# Contacts between a nanobody and a bacterial DUF2283 domain

The most distinctive residue of this site is an aspartate. It sits on a strand near a second aspartate, and together they give one side of an otherwise largely hydrophobic surface a strong negative charge. The target is a DUF2283 domain-containing protein from Bacteria, and the binder is a nanobody that meets it with all three of its loops (CDR1, CDR2 and CDR3). The complexes and the binding verdicts below all came from structure prediction; nothing was measured.

Target sequence: MRLLYDEHGDVLDVFFTEHESEVAKAGYELRKGIVLYLTAKMLPAQLTLVNYHRLTQLPAIHFDELAAHSGQIRKKLLRVVSTPPLSAILRIDPKTNYGHIMSPALLDVCVA

Starting binder sequence: DVQLVESGGGLVQPGGSLRLSCAASESRFYAFFMAWYRQGPGEQRELVAVINRYGEANYADSVKGRFTISRDNAKNMVYLLMSNLRPEDTAVYYCNRPNYKPWGQGTQVTVSS

Computed backbone of the complex, before any changes:
Amino acid sequence: MRLLYDEHGDVLDVFFTEHESEVAKAGYELRKGIVLYLTAKMLPAQLTLVNYHRLTQLPAIHFDELAAHSGQIRKKLLRVVSTPPLSAILRIDPKTNYGHIMSPALLDVCVA
Amino acid sequence: DVQLVESGGGLVQPGGSLRLSCAASESRFYAFFMAWYRQGPGEQRELVAVINRYGEANYADSVKGRFTISRDNAKNMVYLLMSNLRPEDTAVYYCNRPNYKPWGQGTQVTVSS
């Protein structure tokens, strides 16, 4: 995966190396400021974290927009966030929809 | 709340060009992908082009090589330059964040001789 950090806006973008050349179909906001962009095949294309430093300082994050999804969309989103590569970045409890952003140490090179 | 105002549509001959504009009121505009969609008569709304916050763009196959999406983050503007227009490009064009709810009114593009 490739990381780009915009220090001025405090925005971290994570690009997944398995990206296809096809047009990204949808962006799913998992909560305000955390957006998962998927291909037409529901594969991860990009994750965007707005207010990245503030998000990493929270002891728990409520993924309330993810919690509001149901049915097949929710099942697909949960599968994406709970498997690699997303599971290396986000840890979300599917029962409570609370979680956190994984260790900043893996990302510190891009955000320092 | 986000407000989206599309403009620049009109009547144009086949082979002609138009430039669409989108003004967004979102204070975090610089942080999001923006996209152009279109909806023809009796059609579902379809994705035409998408641009990330760094200006990297992707296009539907039907418009590749003819349309160019761009953005100006300082002005909160998104543009769609449409060239070599065809009758099949006739639609109402909308801008929005991908999978985001409130839609603007759109701008009508009609390609007819």
């Amino acid at each position: 995966m490739r990381l780009l950090y915009d220090e001025h806006g405090d925005v971290l973008d994570v690009f997944f190396t398995e990206h296809e050349s096809e047009v990204a179909k949808a962006g799913y906001e998992l909560r305000k400021g955390i957006v998962l962009y998927l291909t037409a095949k529901m594969l991860p294309a990009q994750l965007t974290l707005v207010n990245y430093h503030r998000l990493t300082q929270l002891p728990a994050i409520h993924f309330d927009e993810l919690a509001a999804h149901s049915g097949q969309i929710r099942k697909k989103l949960l599968r994406v966030v709970s498997t690699p590569p997303l599971s290396a970045i986000l840890r979300i409890d599917p029962k409570t929809n609370y979680g956190h952003i994984m260790s900043p140490a893996l990302l510190d090179v891009c955000v320092a | 709340d986000v407000q989206l105002v599309e403009s620049g549509g009109g009547l144009v001959q086949p082979g002609g060009s138009l430039r669409l504009s989108c003004a967004a009121s979102e204070s975090r505009f610089y942080a999001f992908f923006m996209a152009w969609y279109r909806q023809g008569p009796g059609e579902q709304r379809e994705l035409v082009a998408v641009i990330n916050r760094y200006g990297e763009a992707n296009y539907a196959d039907s418009v590749k090589g003819r349309f160019t999406i761009s953005r100006d983050n300082a002005k909160n503007m998104v543009y769609l330059l449409m060239s070599n227009l065809r009758p099949e490009d006739t639609a109402v064009y909308y801008c929005n964040r991908p999978n985001y709810k409130p839609w603007g009114q759109g701008t009508q593009v009609t390609v007819s001789s």

Residues were numbered sequentially along each chain, so binder numbers do not follow an antibody scheme. In the starting complex, the binder's Arg53 (CDR2) formed salt bridges with the target's Asp6 and Asp13. Tyr54 (CDR2) lay beside them, Phe33 (CDR1) sat against the target's Tyr37, and CDR3 ran along the target's Ala26 to Glu29. Each round changed one residue of the parent sequence, the best design so far, and a mutation was kept only if it was predicted to improve binding.

## The aspartate pair and its surroundings

Round 1 tested R53E in CDR2. If the starting binder is edited by R53E, it is predicted to bind the target less strongly, so Arg53 stayed. Arg53 had paired with the target's Asp6 and Asp13 and rested on Val11. With Glu53, the model gave no reliable placement of the residue. The likely reason is charge: glutamate is negative, like the two aspartates it would face.

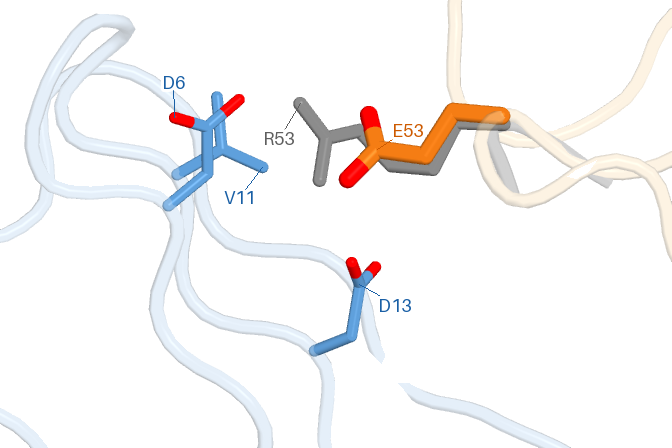
Close-up of R53E laid onto the earlier pose, with the old side chain in gray, the new one in orange and the target's Asp6, Val11 and Asp13 in blue. Dashes in these pictures mark polar contacts in a single prediction; the text follows the consensus of the predictions, so the two can differ.

Round 2 tested A31T in CDR1. The mutant was classed, by prediction, as affinity-reducing, and Ala31 was retained. Ala31 had made only slight contact with the target's Val11, Thr48 and Val50, and Thr31 could not be placed with confidence. Threonine is larger and more polar than alanine, which may suit this spot poorly.

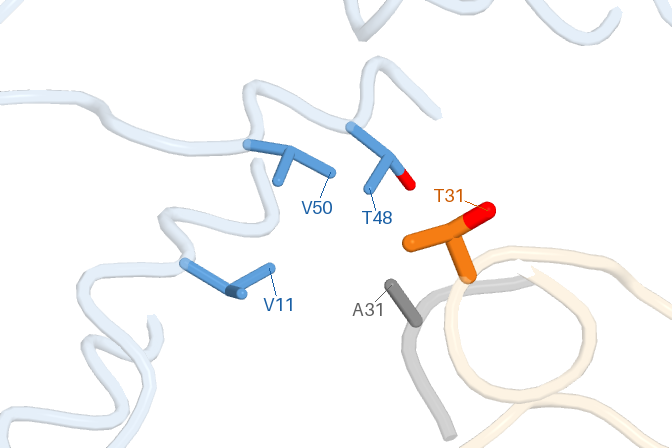
Close-up of A31T with the target's Val11, Thr48 and Val50.

Round 3 tested Y54K in CDR2. Relative to the parent sequence, Y54K was predicted to bind worse, and it was dropped. Tyr54 had lain against the target's Leu4, Asp13 and Phe15 and hydrogen-bonded to Asp13. The positive charge of lysine might have been expected to suit Asp13, yet no dependable pose emerged. Lysine has no aromatic ring to set against Leu4 and Phe15, a plausible cause of the loss.

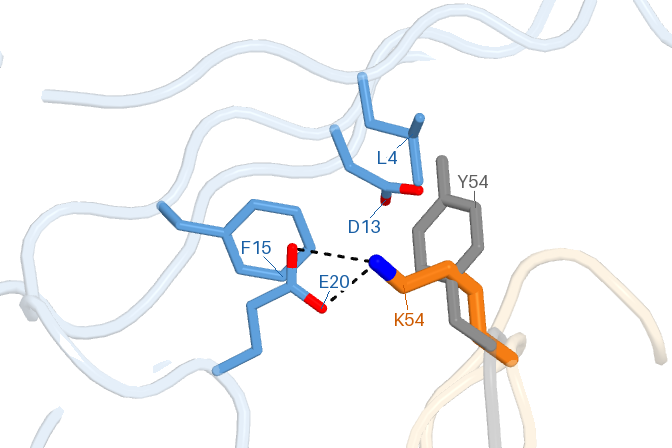
Close-up of Y54K with the target's Leu4, Asp13, Phe15 and Glu20.

## The Ala24 to Gly27 stretch and Tyr37

Round 4 tested P98L in CDR3. If the binder undergoes P98L, its complex with the target is predicted to form more readily, and Leu98 entered the parent sequence. Pro98 had touched only the target's Ala26. Leu98 reached Ala24, Lys25, Ala26 and Tyr37, and its backbone hydrogen-bonded with that of Gly27. Elsewhere, the binder's Tyr30 lost its contact and its hydrogen bond with Gly9. The wider hydrophobic contact of leucine probably outweighed that loss.

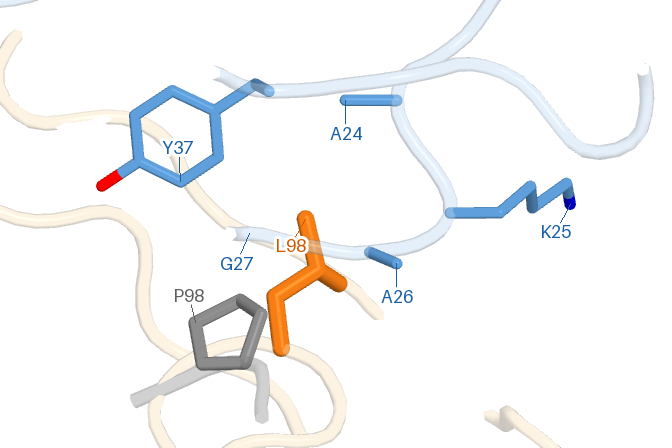
Close-up of P98L with the target's Ala24, Lys25, Ala26, Gly27 and Tyr37.

Round 5 tested F33P in CDR1. The F33P variant was predicted to lose affinity, and the parent sequence was unchanged. Phe33 had packed on the target's Ala24, Tyr37 and Gln46, while its backbone hydrogen-bonded to Tyr37. Pro33 had no well-defined position in the model. Proline has a rigid backbone, which may not suit a residue whose backbone takes part in binding.

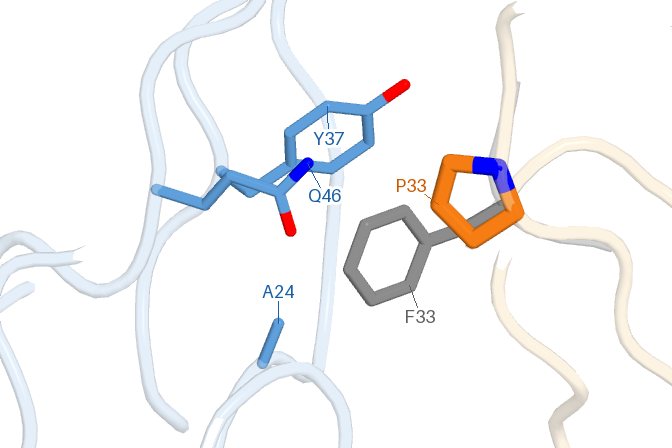
Close-up of F33P with the target's Ala24, Tyr37 and Gln46.

Round 6 tested F33G at the same position. The change was predicted to hurt binding and was not kept. Gly33 was left with a marginal touch on the target's Tyr37, without the backbone hydrogen bond, and the binder's Leu98 also lost its contact with Lys25. Glycine has no side chain to fill the space, which probably accounts for much of the loss.

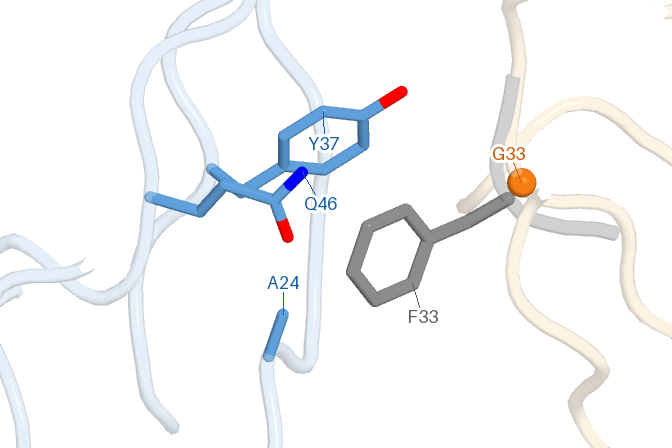
Close-up of F33G with the target's Ala24, Tyr37 and Gln46.

Round 7 tested L98Y in CDR3. If the parent sequence is edited by L98Y, it is predicted to bind the target less strongly, so Leu98 stayed. The contacts at stake were those with the target's Ala24, Lys25, Ala26 and Tyr37, plus the backbone pairing with Gly27. Tyr98 was not placed confidently. Tyrosine is bulkier than leucine and may be too large here.

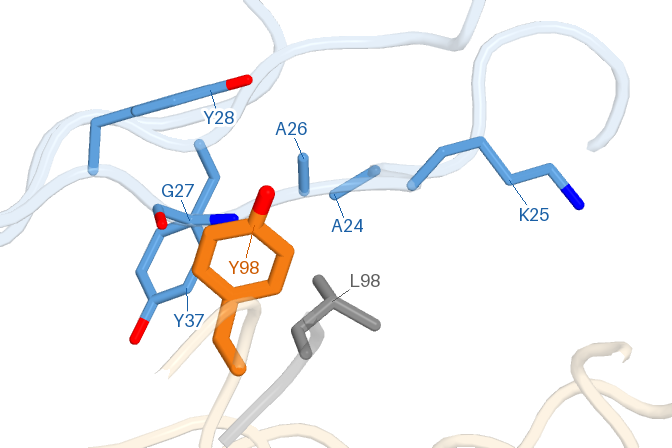
Close-up of L98Y laid onto the earlier pose, with the target's Ala24, Lys25, Ala26, Gly27, Tyr28 and Tyr37.

Round 8 tested L98R. The mutant was classed, by prediction, as strongly affinity-reducing, and it was rejected. Again the model offered no clear position for the new residue. Arginine would bring a positive charge to a spot where leucine had met two alanines and a tyrosine, with the positively charged Lys25 close by, so charge is the probable problem.

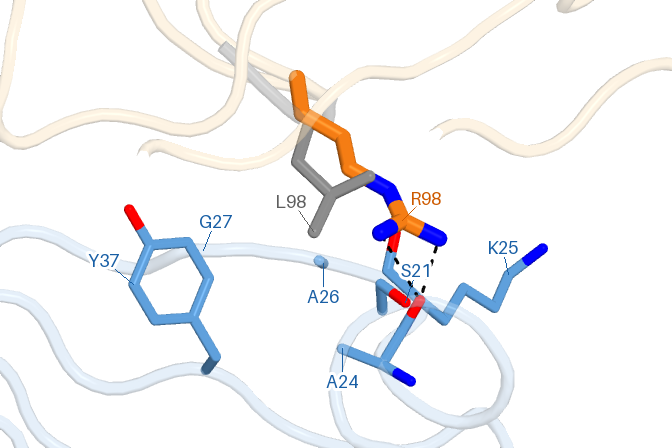
Close-up of L98R with the target's Ser21, Ala24, Lys25, Ala26, Gly27 and Tyr37.

Round 9 tested L98Q. Relative to the parent sequence, L98Q was predicted to bind worse, and Leu98 remained. Glutamine is close to leucine in size but polar, and its pose too was uncertain. The result suggests that size alone does not satisfy this position and that a hydrophobic side chain is needed.

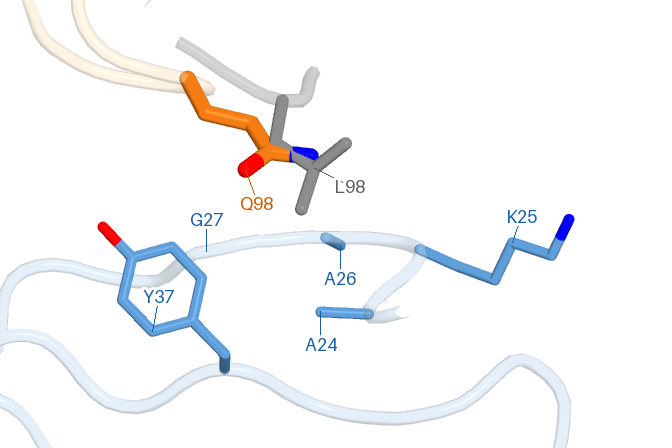
Close-up of L98Q with the target's Ala24, Lys25, Ala26, Gly27 and Tyr37.

Round 10 tested L98V. If the binder undergoes L98V, its complex with the target is predicted to form less readily, and the mutation was not adopted. Val98 kept only the contact with the target's Ala26, losing Ala24, Lys25, Tyr37 and the backbone pairing with Gly27. The binder's neighboring Asn99 gained a contact with Gly27 and a hydrogen bond to its backbone, but this did not compensate. Valine is hydrophobic but shorter than leucine, so reach was probably the shortfall.

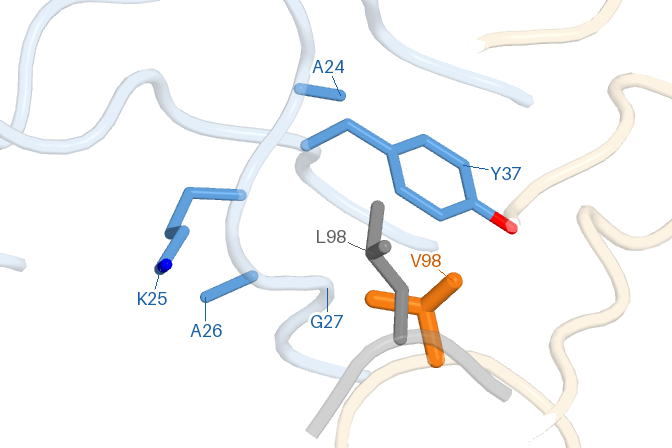
Close-up of L98V with the target's Ala24, Lys25, Ala26, Gly27 and Tyr37.

## The CDR2 contacts

Round 11 tested N58A. The N58A variant was predicted to lose affinity, and Asn58 was kept. Both Asn58 and Ala58 packed on the target's Val23, so the listed contacts do not explain the drop.

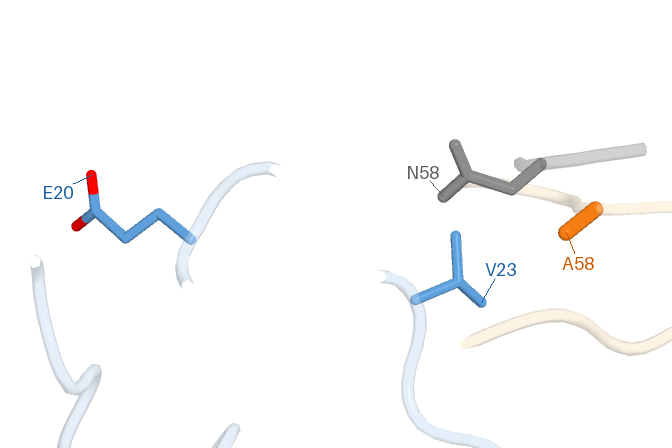
Close-up of N58A with the target's Glu20 and Val23.

Round 12 tested Y54V. The change was predicted to hurt binding, and Tyr54 stayed in the parent sequence. Val54 just grazed the target's Leu4, whereas Tyr54 had also met Asp13 and Phe15 and hydrogen-bonded to Asp13. Valine is smaller and cannot form a side-chain hydrogen bond, either of which could underlie the loss.

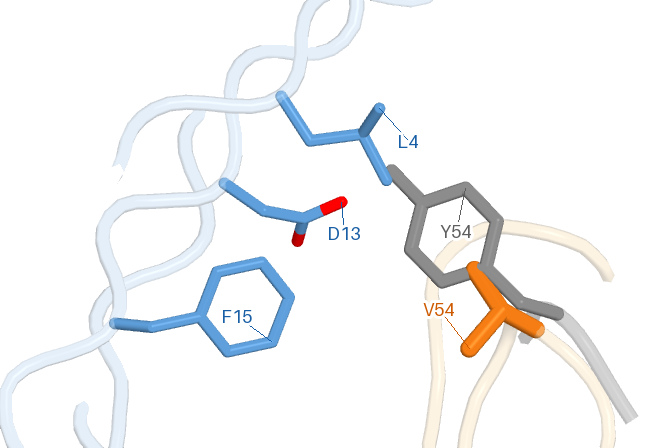
Close-up of Y54V with the target's Leu4, Asp13 and Phe15.

Round 13 tested R53I. If the parent sequence is edited by R53I, it is predicted to bind the target far less strongly, and Arg53 was retained. Isoleucine carries no charge to pair with the target's Asp6 and Asp13, the likely source of the large loss. The model did not settle on a pose for Ile53.

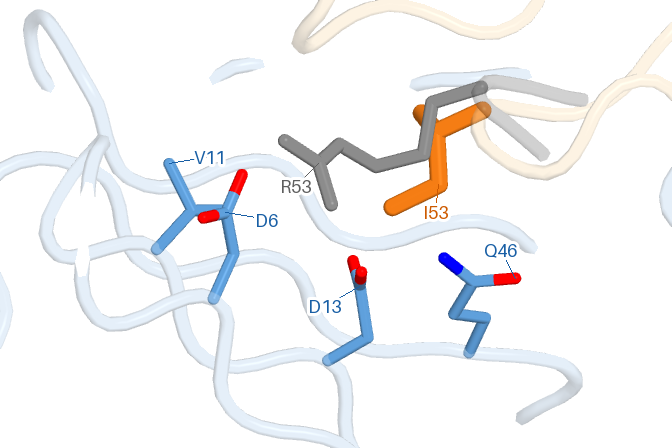
Close-up of R53I laid onto the earlier pose, with the target's Asp6, Val11, Asp13 and Gln46.

Round 14 tested N58D. The mutant was classed, by prediction, as roughly affinity-neutral, and it was not carried forward. Asp58 still packed on the target's Val23 and added a salt bridge with Lys25, while the binder's Tyr30 regained contact with Gly9. These gains brought no clear predicted benefit, and the contacts do not show why.

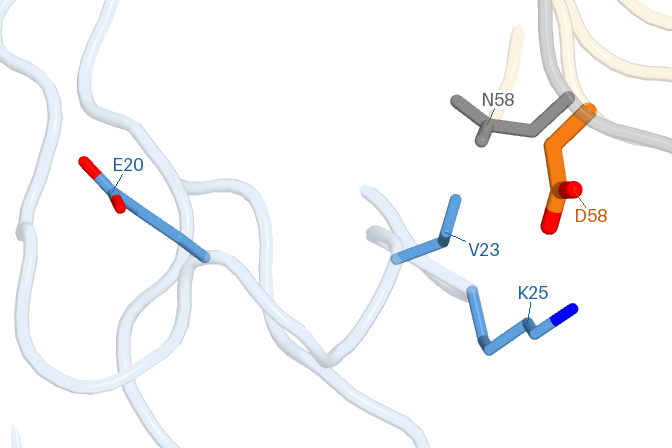
Close-up of N58D with the target's Glu20, Val23 and Lys25.

## The center of CDR1 and the end of CDR3

Round 15 tested F33I. Relative to the parent sequence, F33I was predicted to bind better, and Ile33 was carried forward. Ile33 kept the packing on the target's Tyr37 and the backbone hydrogen bond to it, but gave up Phe33's contacts with Ala24 and Gln46. Elsewhere, the binder's Tyr100 gained packing on Glu29 and Asn58 lost Val23. Isoleucine is smaller than phenylalanine yet still hydrophobic, which may fit better, though the contact changes alone do not account for the gain.

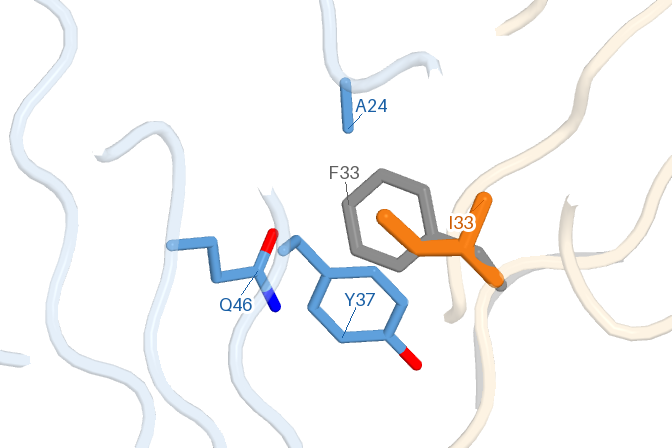
Close-up of F33I with the target's Ala24, Tyr37 and Gln46.

Round 16 tested Y100I in CDR3. If the binder undergoes Y100I, its complex with the target is predicted to form far more readily, and Ile100 joined the parent sequence. Tyr100 had packed on and hydrogen-bonded to the target's Glu29. Ile100 instead packed on Gly27 and Val35. The binder's Phe32 gained Val50, while Arg28 lost Lys32 and Tyr30 lost Val11. The large gain probably owes something to replacing a polar contact with a hydrophobic one.

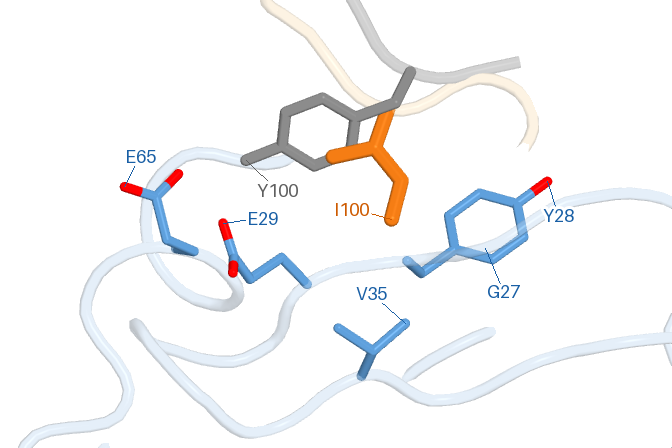
Close-up of Y100I with the target's Gly27, Tyr28, Glu29, Val35 and Glu65.

Round 17 tested I100S. The I100S variant was predicted to lose a great deal of affinity, and Ile100 stayed. Ser100 kept only a faint contact with the target's Gly27 and none with Val35. Serine is small and polar, so it offers little to a hydrophobic neighbor such as Val35.

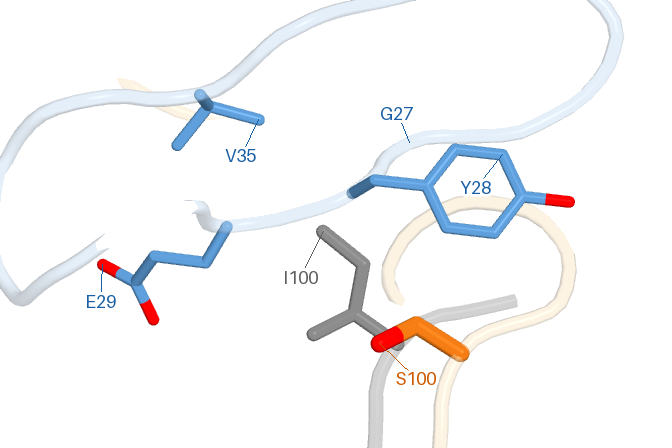
Close-up of I100S with the target's Gly27, Tyr28, Glu29 and Val35.

## Positions 53 and 98 revisited

Round 18 tested R53K. The change was predicted to be about neutral for binding, and Arg53 remained. Lys53 kept the salt bridge with the target's Asp13 but not the one with Asp6. Retaining the positive charge was apparently enough to hold the predicted affinity.

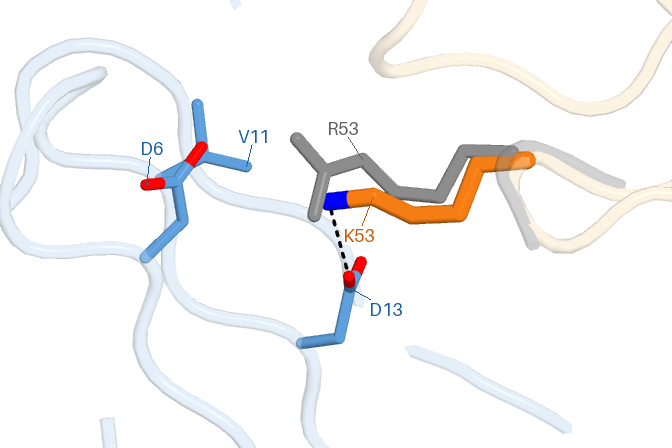
Close-up of R53K with the target's Asp6, Val11 and Asp13.

Round 19 tested L98P, which restored the starting residue in the current parent sequence. If the parent sequence is edited by L98P, it is predicted to bind the target far less strongly, and Leu98 was kept. The model no longer gave a confident pose. Proline is rigid and offers less hydrophobic reach than leucine, a plausible reason for the loss.

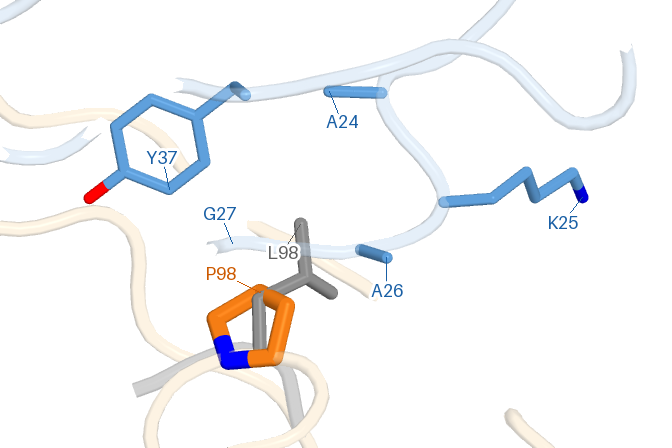
Close-up of L98P with the target's Ala24, Lys25, Ala26, Gly27 and Tyr37.

## The final complex

The best design carried P98L, F33I and Y100I, and was predicted to bind far better than the starting binder. Its Arg53 still bridged the target's Asp6 and Asp13, and Arg97 paired with Glu29. Arg28 now hydrogen-bonded to Asn51 and to the backbone of Gly9.

Final binder sequence: DVQLVESGGGLVQPGGSLRLSCAASESRFYAFIMAWYRQGPGEQRELVAVINRYGEANYADSVKGRFTISRDNAKNMVYLLMSNLRPEDTAVYYCNRLNIKPWGQGTQVTVSS

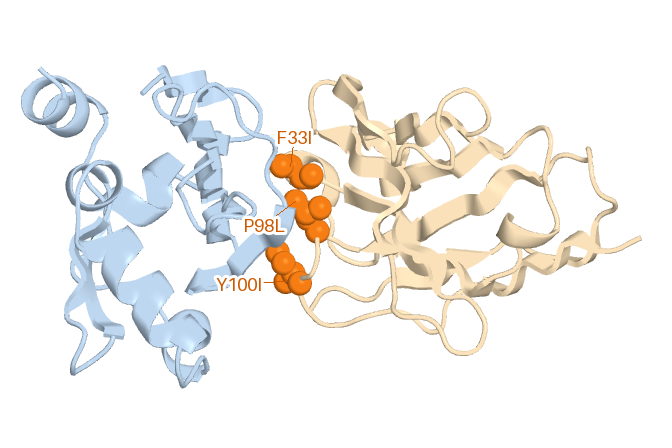
The whole final complex, with the target in pale blue, the binder in pale orange and the side chains that differ from the start as orange spheres.

## What this target wants from a binder

The predictions favor a positive charge at binder position 53, facing the target's Asp6 and Asp13. Arginine and lysine were predicted to do about equally well, while glutamate and isoleucine were both unfavorable. Beside it, position 54 favors tyrosine, which combines an aromatic ring with a hydrogen bond to Asp13; neither lysine nor valine replaced it.

Position 98 favors leucine against Ala24, Ala26 and Tyr37. Proline, valine, glutamine, tyrosine and arginine were all predicted to be worse, so short, polar, bulky aromatic and charged side chains are best avoided there. Position 100 favors isoleucine over tyrosine and serine, in keeping with the hydrophobic Val35 nearby. Position 33 favors isoleucine over phenylalanine, with glycine and proline predicted to be poor choices.

The evidence is thinner elsewhere. Position 31 favors alanine over threonine, the only alternative tried. At position 58, asparagine and aspartate looked equivalent and alanine worse, which hints at a preference for a polar side chain that the contacts do not explain.